The starting design is a 75-residue minibinder that lies along an exposed strand of its target, a bacterial FeoA family protein.

Target sequence: MAEVQDRTLRDVAIGDTATVRRLTGEGALKRHIMDMGITKGTSVFVRKVAPLGDPIEVTVRGYELSLRKSEAESILIG

Starting design: GISEAELERYLAEYARRLDEGDGYLYIPGRRTEPDGSVRPFRILFSRPPSDAPLSAAERAEDLRVARRYILDAFQ

Modelled complex:
């Protein structure tokens, strides 16, 4: 049986909260996400998603943040 | 929302960063929520790193996508 890929923030439904497990992005992308306060153990609430699926708006650390779906795909949840 | 002048300033900065090889955009802001409160609101828009320079067509498409992303984020 093939190994199942871990879930990312991109997979979280509108209205749900997920906890960040780790970031899989590298270099500048990972740095930019970490600068927003998105690190292991951070709770992230998916508030809304634009009609085309990009941006994704989340509530994190007391503020609203818009992310690209590619950025959300770099955020593993667990 | 965002004024047209602010939007153009952020897109110009993004274009400069894109040409330098680290295309990202960070826009800090504040929004009035439906309950009347004013809350911090932030936009992150990052282009994944690439080993190759963008063609003129790819660059134009990226700027179009960035513009739409910002407008969608502000509503």

The binder's second strand pairs with the target's, with P40, R42 and L44 making backbone hydrogen bonds to target E64 and S66. On one side, the binder's first strand sets Y24 and Y26 against the target helix bearing H32 and M36. On the other, its second helix covers the target loop containing L52, D54 and P55. All structures and outcomes here are computed, so statements about binding describe how good a modelled interface looks, and no experiment supports them. Each variant is compared with the working design, the best one so far.

Problem: What does V65E, in the binder's second helix, do to the starting design?

Solution: Computed binding goes up sharply, and V65E enters the working design. The valine only grazed target R68. The glutamate sits near target D54, a like charge that cannot itself explain the gain. However, binder R68 now forms a salt bridge with D54 and a hydrogen bond to its backbone, so the benefit may be indirect.

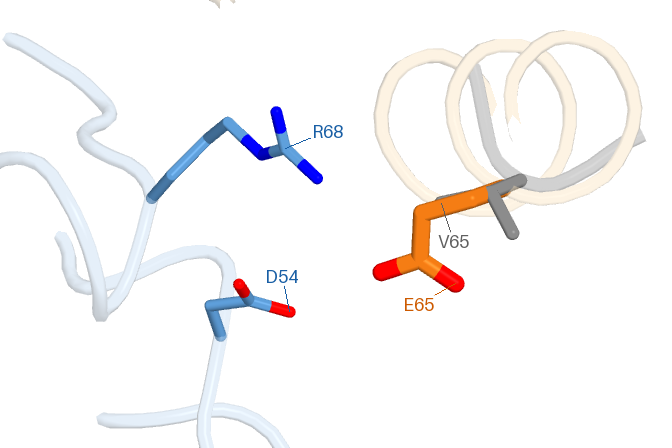
V65E beside target D54 and R68, with the old side chain gray, the new one orange and target residues blue. Throughout, dashed lines are the polar contacts of just the one model drawn; the description keeps to bonds found in a majority of the models.

Problem: How does R17N+Y26T+F41K compare with the working design?

Solution: It is predicted to bind more tightly, and all three swaps carry forward. On the second strand, K41 keeps the phenylalanine's contact with target E64 and adds a salt bridge to target E57, a plausible advantage on this acidic patch, although binder R31 gives up its own bridge to E57. T26 still touches target M36, and position 17 in the first helix stays off the interface. No single swap can take the credit.

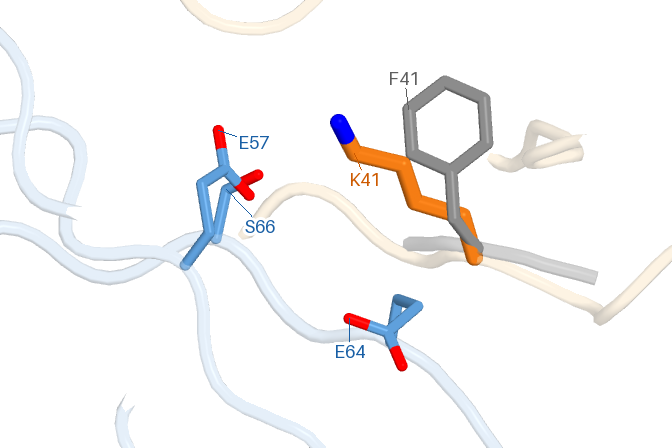
F41K with target E57, E64 and S66.

Problem: R42Y puts an aromatic ring midway along the second strand. What follows?

Solution: Predicted affinity rises, so Y42 is kept. Like the arginine, it rests against target M36 and Y63 and pairs with the backbone of E64 and S66. A ring may suit those largely nonpolar neighbours better than a charge does. Nearby, binder Y24 gains target A28 and L29, while T26 trades its M36 contact for a hydrogen bond to target H32.

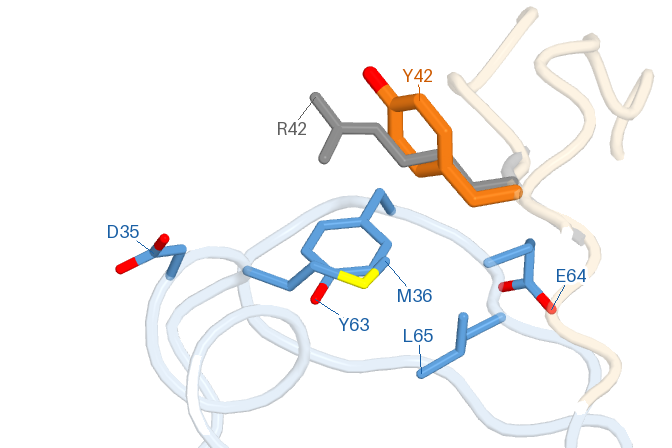
R42Y among target D35, M36, Y63, E64 and L65.

Problem: What is expected of P40R+F45Y+Y69I?

Solution: This variant is expected to reduce affinity greatly and is set aside. In the second helix, Y69 lay across target D54, P55 and S66 through R68, hydrogen bonding to the backbone of that last stretch. Isoleucine has neither ring nor hydroxyl and reaches only P55. That is the likeliest cause, though it is not isolated, since R40 preserves the strand pairing and Y45 adds a hydrogen bond to target R68.

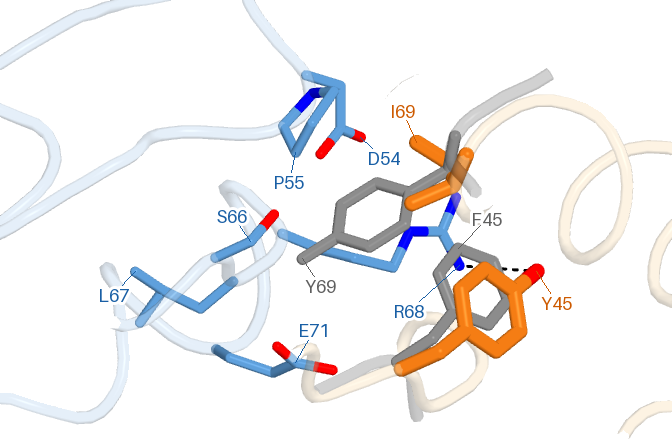
Y69I and F45Y with target D54, P55, S66, L67, R68 and E71.

Problem: Which way does D62L, in the second helix, move the prediction?

Solution: Computed binding goes down, and D62 stays. The aspartate formed a salt bridge with target R68, which leucine merely brushes. Binder E65 picks up a bridge to the same arginine, but apparently does not make up the difference.

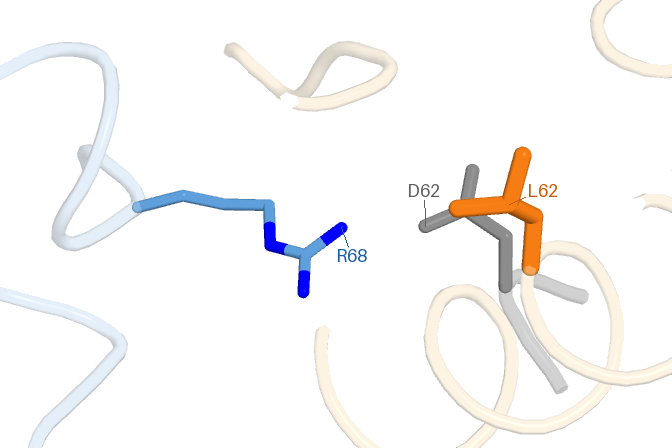
D62L next to target R68.

Problem: Y24L+R39H+K41N alters both binder strands. How does it fare?

Solution: It is far inferior by the score, leaving the working design unchanged. Y24 spanned target A28, L29 and H32, whereas leucine meets only A28. R39 lay along target G62, Y63 and E64 and formed a salt bridge with E64, while histidine makes no lasting contact. N41 still touches E64 but loses the bridge to target E57. Reduced helix coverage and lost charge pairing could both contribute.

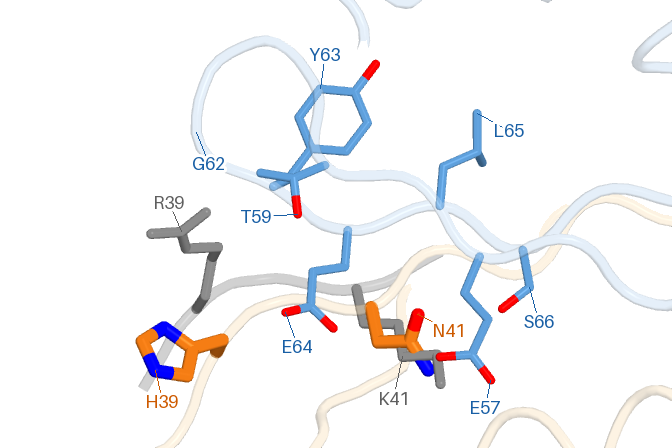
K41N and R39H facing target residues that include E57, G62, Y63 and E64.

Problem: What happens when L44F enlarges a hydrophobic side chain on the second strand?

Solution: Predicted affinity falls steeply, so the leucine remains. L44 fitted against target L29, I33 and E71. Phenylalanine keeps E71 and the backbone pairing but meets H32 in place of L29 and I33, and binder Y24 loses target A28 and L29. The ring probably fits this space poorly and disturbs its neighbours.

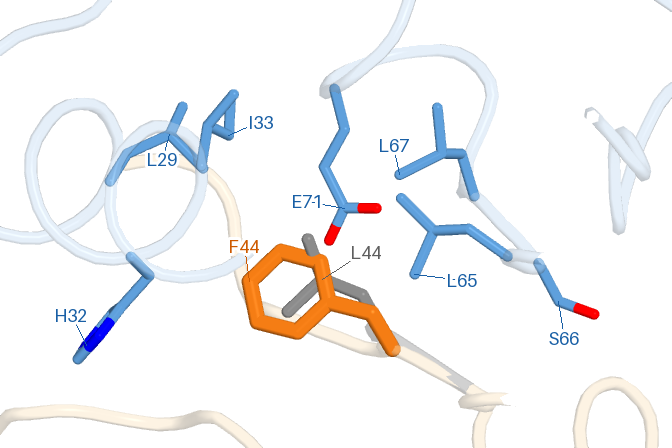
L44F amid target L29, H32, I33, L65, S66, L67 and E71.

Problem: Where does P40E+L44A+S55T rank against the working design?

Solution: It is predicted to bind much more weakly and is dropped. A44 touches target M36 but no longer reaches L29, I33 or E71, and binder Y24 again slips from target A28 and L29. E40 retains its backbone bond, and loop position 55 has no stable contact either way. An underfilled hydrophobic site at 44 is a reasonable inference, though the other swaps may share the blame.

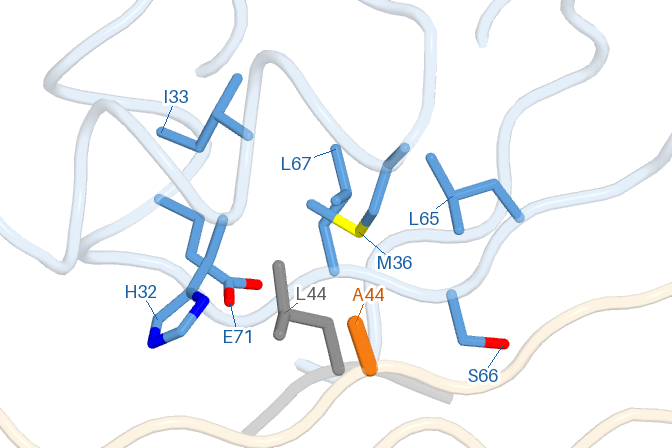
L44A with target H32, I33, M36, L65, S66, L67 and E71.

Problem: R31E reverses a charge on the binder's first strand. What is the effect?

Solution: Computed binding goes down a long way, and binder R31 is retained. The arginine touched target R47 and E64 despite sharing R47's charge. Glutamate forms a salt bridge with R47, but it also lands near the negative target E57, and binder D62 loses its bridge to target R68. Those costs seem to outweigh the new attraction, so the whole charged neighbourhood needs considering.

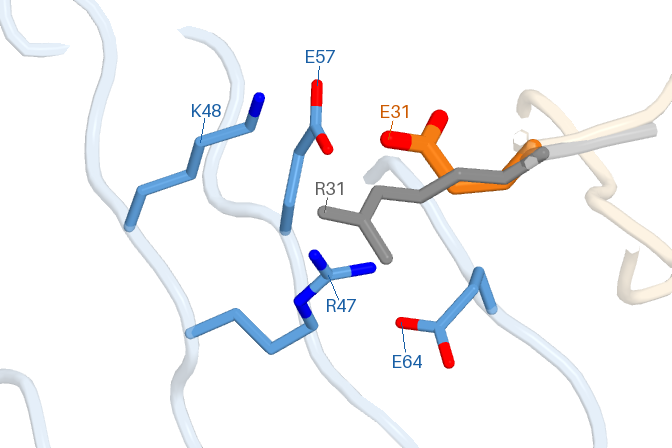
R31E near target R47, K48, E57 and E64.

Problem: What does E33I+F45Y+S46I do?

Solution: Predicted affinity holds about level, and the swaps are not adopted. I33 removes a negative charge near target E64, and Y45 adds a hydrogen bond to target R68. I46 loses the serine's side-chain hydrogen bond to target E71, keeps the backbone bonds and gains contact with H32. Meanwhile binder Y24 loses target A28 and L29. Gains and losses may simply cancel.

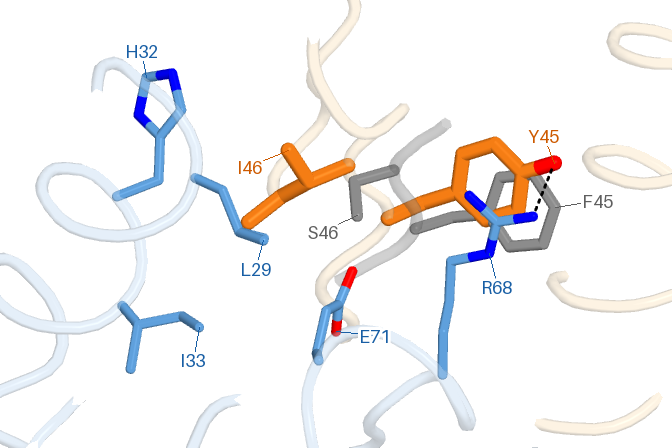
S46I and F45Y alongside target L29, H32, I33, R68 and E71.

Problem: I43T+F45Q+S46K falls entirely on the second strand. How does it compare?

Solution: The variant is far inferior by the score and goes no further. In the working design, I43 leans on target S66, F45 on R68, and S46 hydrogen bonds to E71. The variant cannot be placed reliably on the target, so its contacts are unknown. Losing nonpolar surface while adding a positive charge near target R68 is one possible explanation.

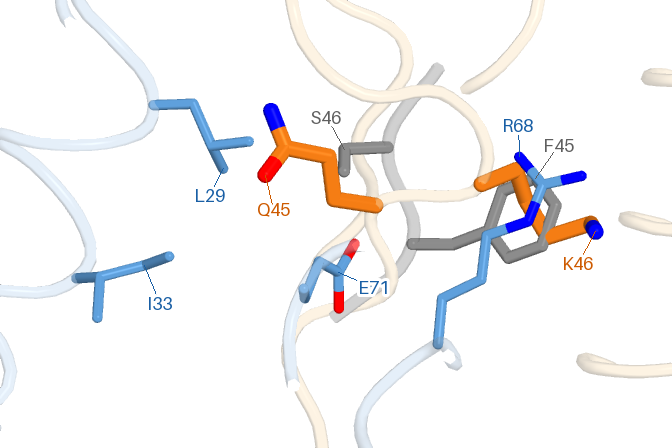
S46K and F45Q with target L29, I33, R68 and E71, the variant being superimposed on the working design's pose.

Problem: What comes of R68S in the binder's second helix?

Solution: The swap is expected to reduce affinity substantially, so the arginine stays. Binder R68 touched target L52 and engaged D54 through both its charge and its backbone. Serine appears too short to reach this loop and makes no steady contact. The salt bridge from binder K41 to target E57 also disappears.

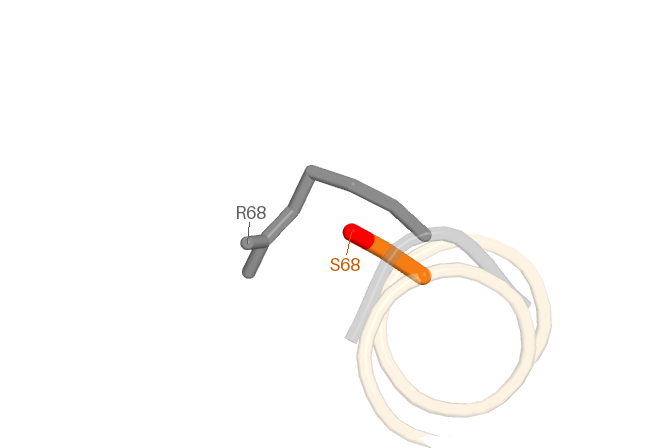
R68S with the earlier binder overlaid on the new pose, where no target residue is near enough to draw.

Problem: How does the interface respond to F45R alone?

Solution: Predicted affinity falls markedly, and F45 is kept. The phenylalanine lay against target R68, and the variant yields no trustworthy arrangement to compare with it. An aromatic ring can sit comfortably against arginine, as tyrosine also does here, whereas another arginine would presumably repel it.

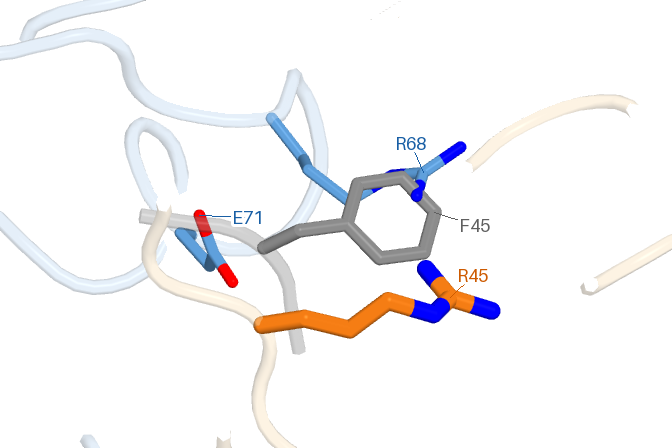
F45R with target R68 and E71.

Problem: What does P40A change, early in the second strand?

Solution: Computed binding is essentially unchanged, and the working design keeps proline. Either residue makes the backbone hydrogen bond to target E64, as arginine and glutamate did. This suggests that the pairing has no particular need for the proline ring.

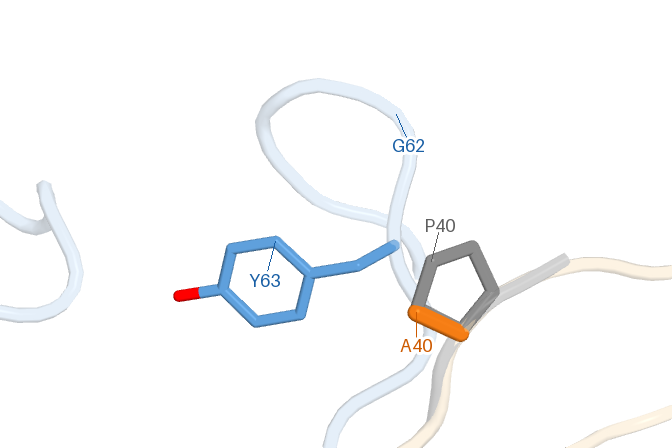
P40A beside target G62 and Y63.

Problem: E65D shortens an acidic side chain in the second helix. What results?

Solution: The two are about equal by the score, so E65 remains. Glutamate only skims target R68, while aspartate forms a salt bridge with it but also approaches the like charge of target D54. Attraction and repulsion may offset each other.

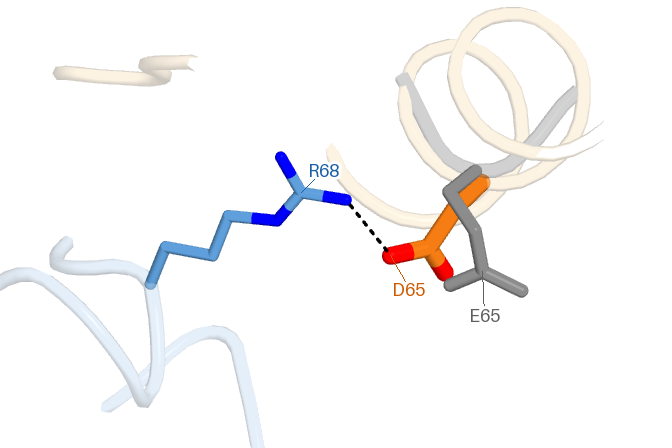
E65D near target R68.

Problem: What does the same shortening do on the first strand, as E33D?

Solution: This variant is predicted to bind more weakly and is not kept. E33 sat near the like charge of target E64, and D33 has no persistent contact. Binder P48 loses its touch on target R68, but the contacts offer no clear explanation.

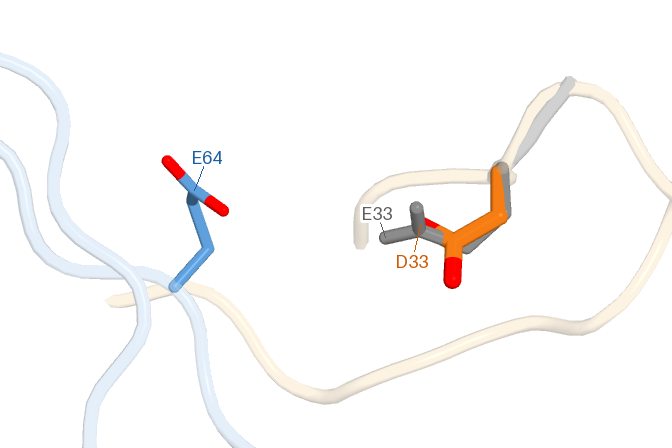
E33D with target E64.

The best design overall is V65E+R17N+Y26T+F41K+R42Y, which has a confidently modelled interface and is predicted to bind far more tightly than the start.

Final design: GISEAELERYLAEYARNLDEGDGYLTIPGRRTEPDGSVRPKYILFSRPPSDAPLSAAERAEDLREARRYILDAFQ

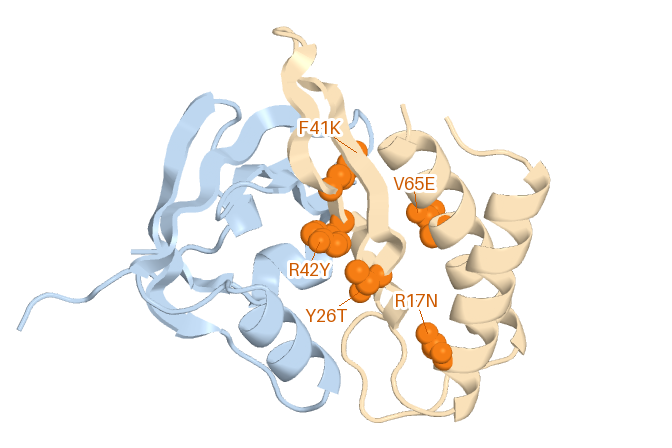
The whole final complex, with the target pale blue, the binder pale orange and the side chains that differ from the start as orange spheres.

For this target, the predictions favor a binder strand paired with the backbone of target E64 and S66, carrying side chains matched to each patch. These are tyrosine at 42 against target M36 and Y63, leucine at 44 against L29 and I33, and an aromatic ring at 45 against R68. Positive residues at binder 31, 39 and 41 appear to suit target E57 and E64, and binder Y24 covers the target helix, though the evidence for 24, 39 and 41 comes from combined swaps.

In the binder's second helix, the predictions favor acids at 62 and 65 near target R68, arginine at 68 to reach target D54, and probably tyrosine at 69 to bond with the target backbone. Binder position 40 accepts alanine. The changes to avoid are a bulkier or, probably, much smaller residue at 44, a positive charge at 45, a negative one at 31, aspartate at 33, loss of the acid at 62, and shorter side chains at 68 and, it seems, 69.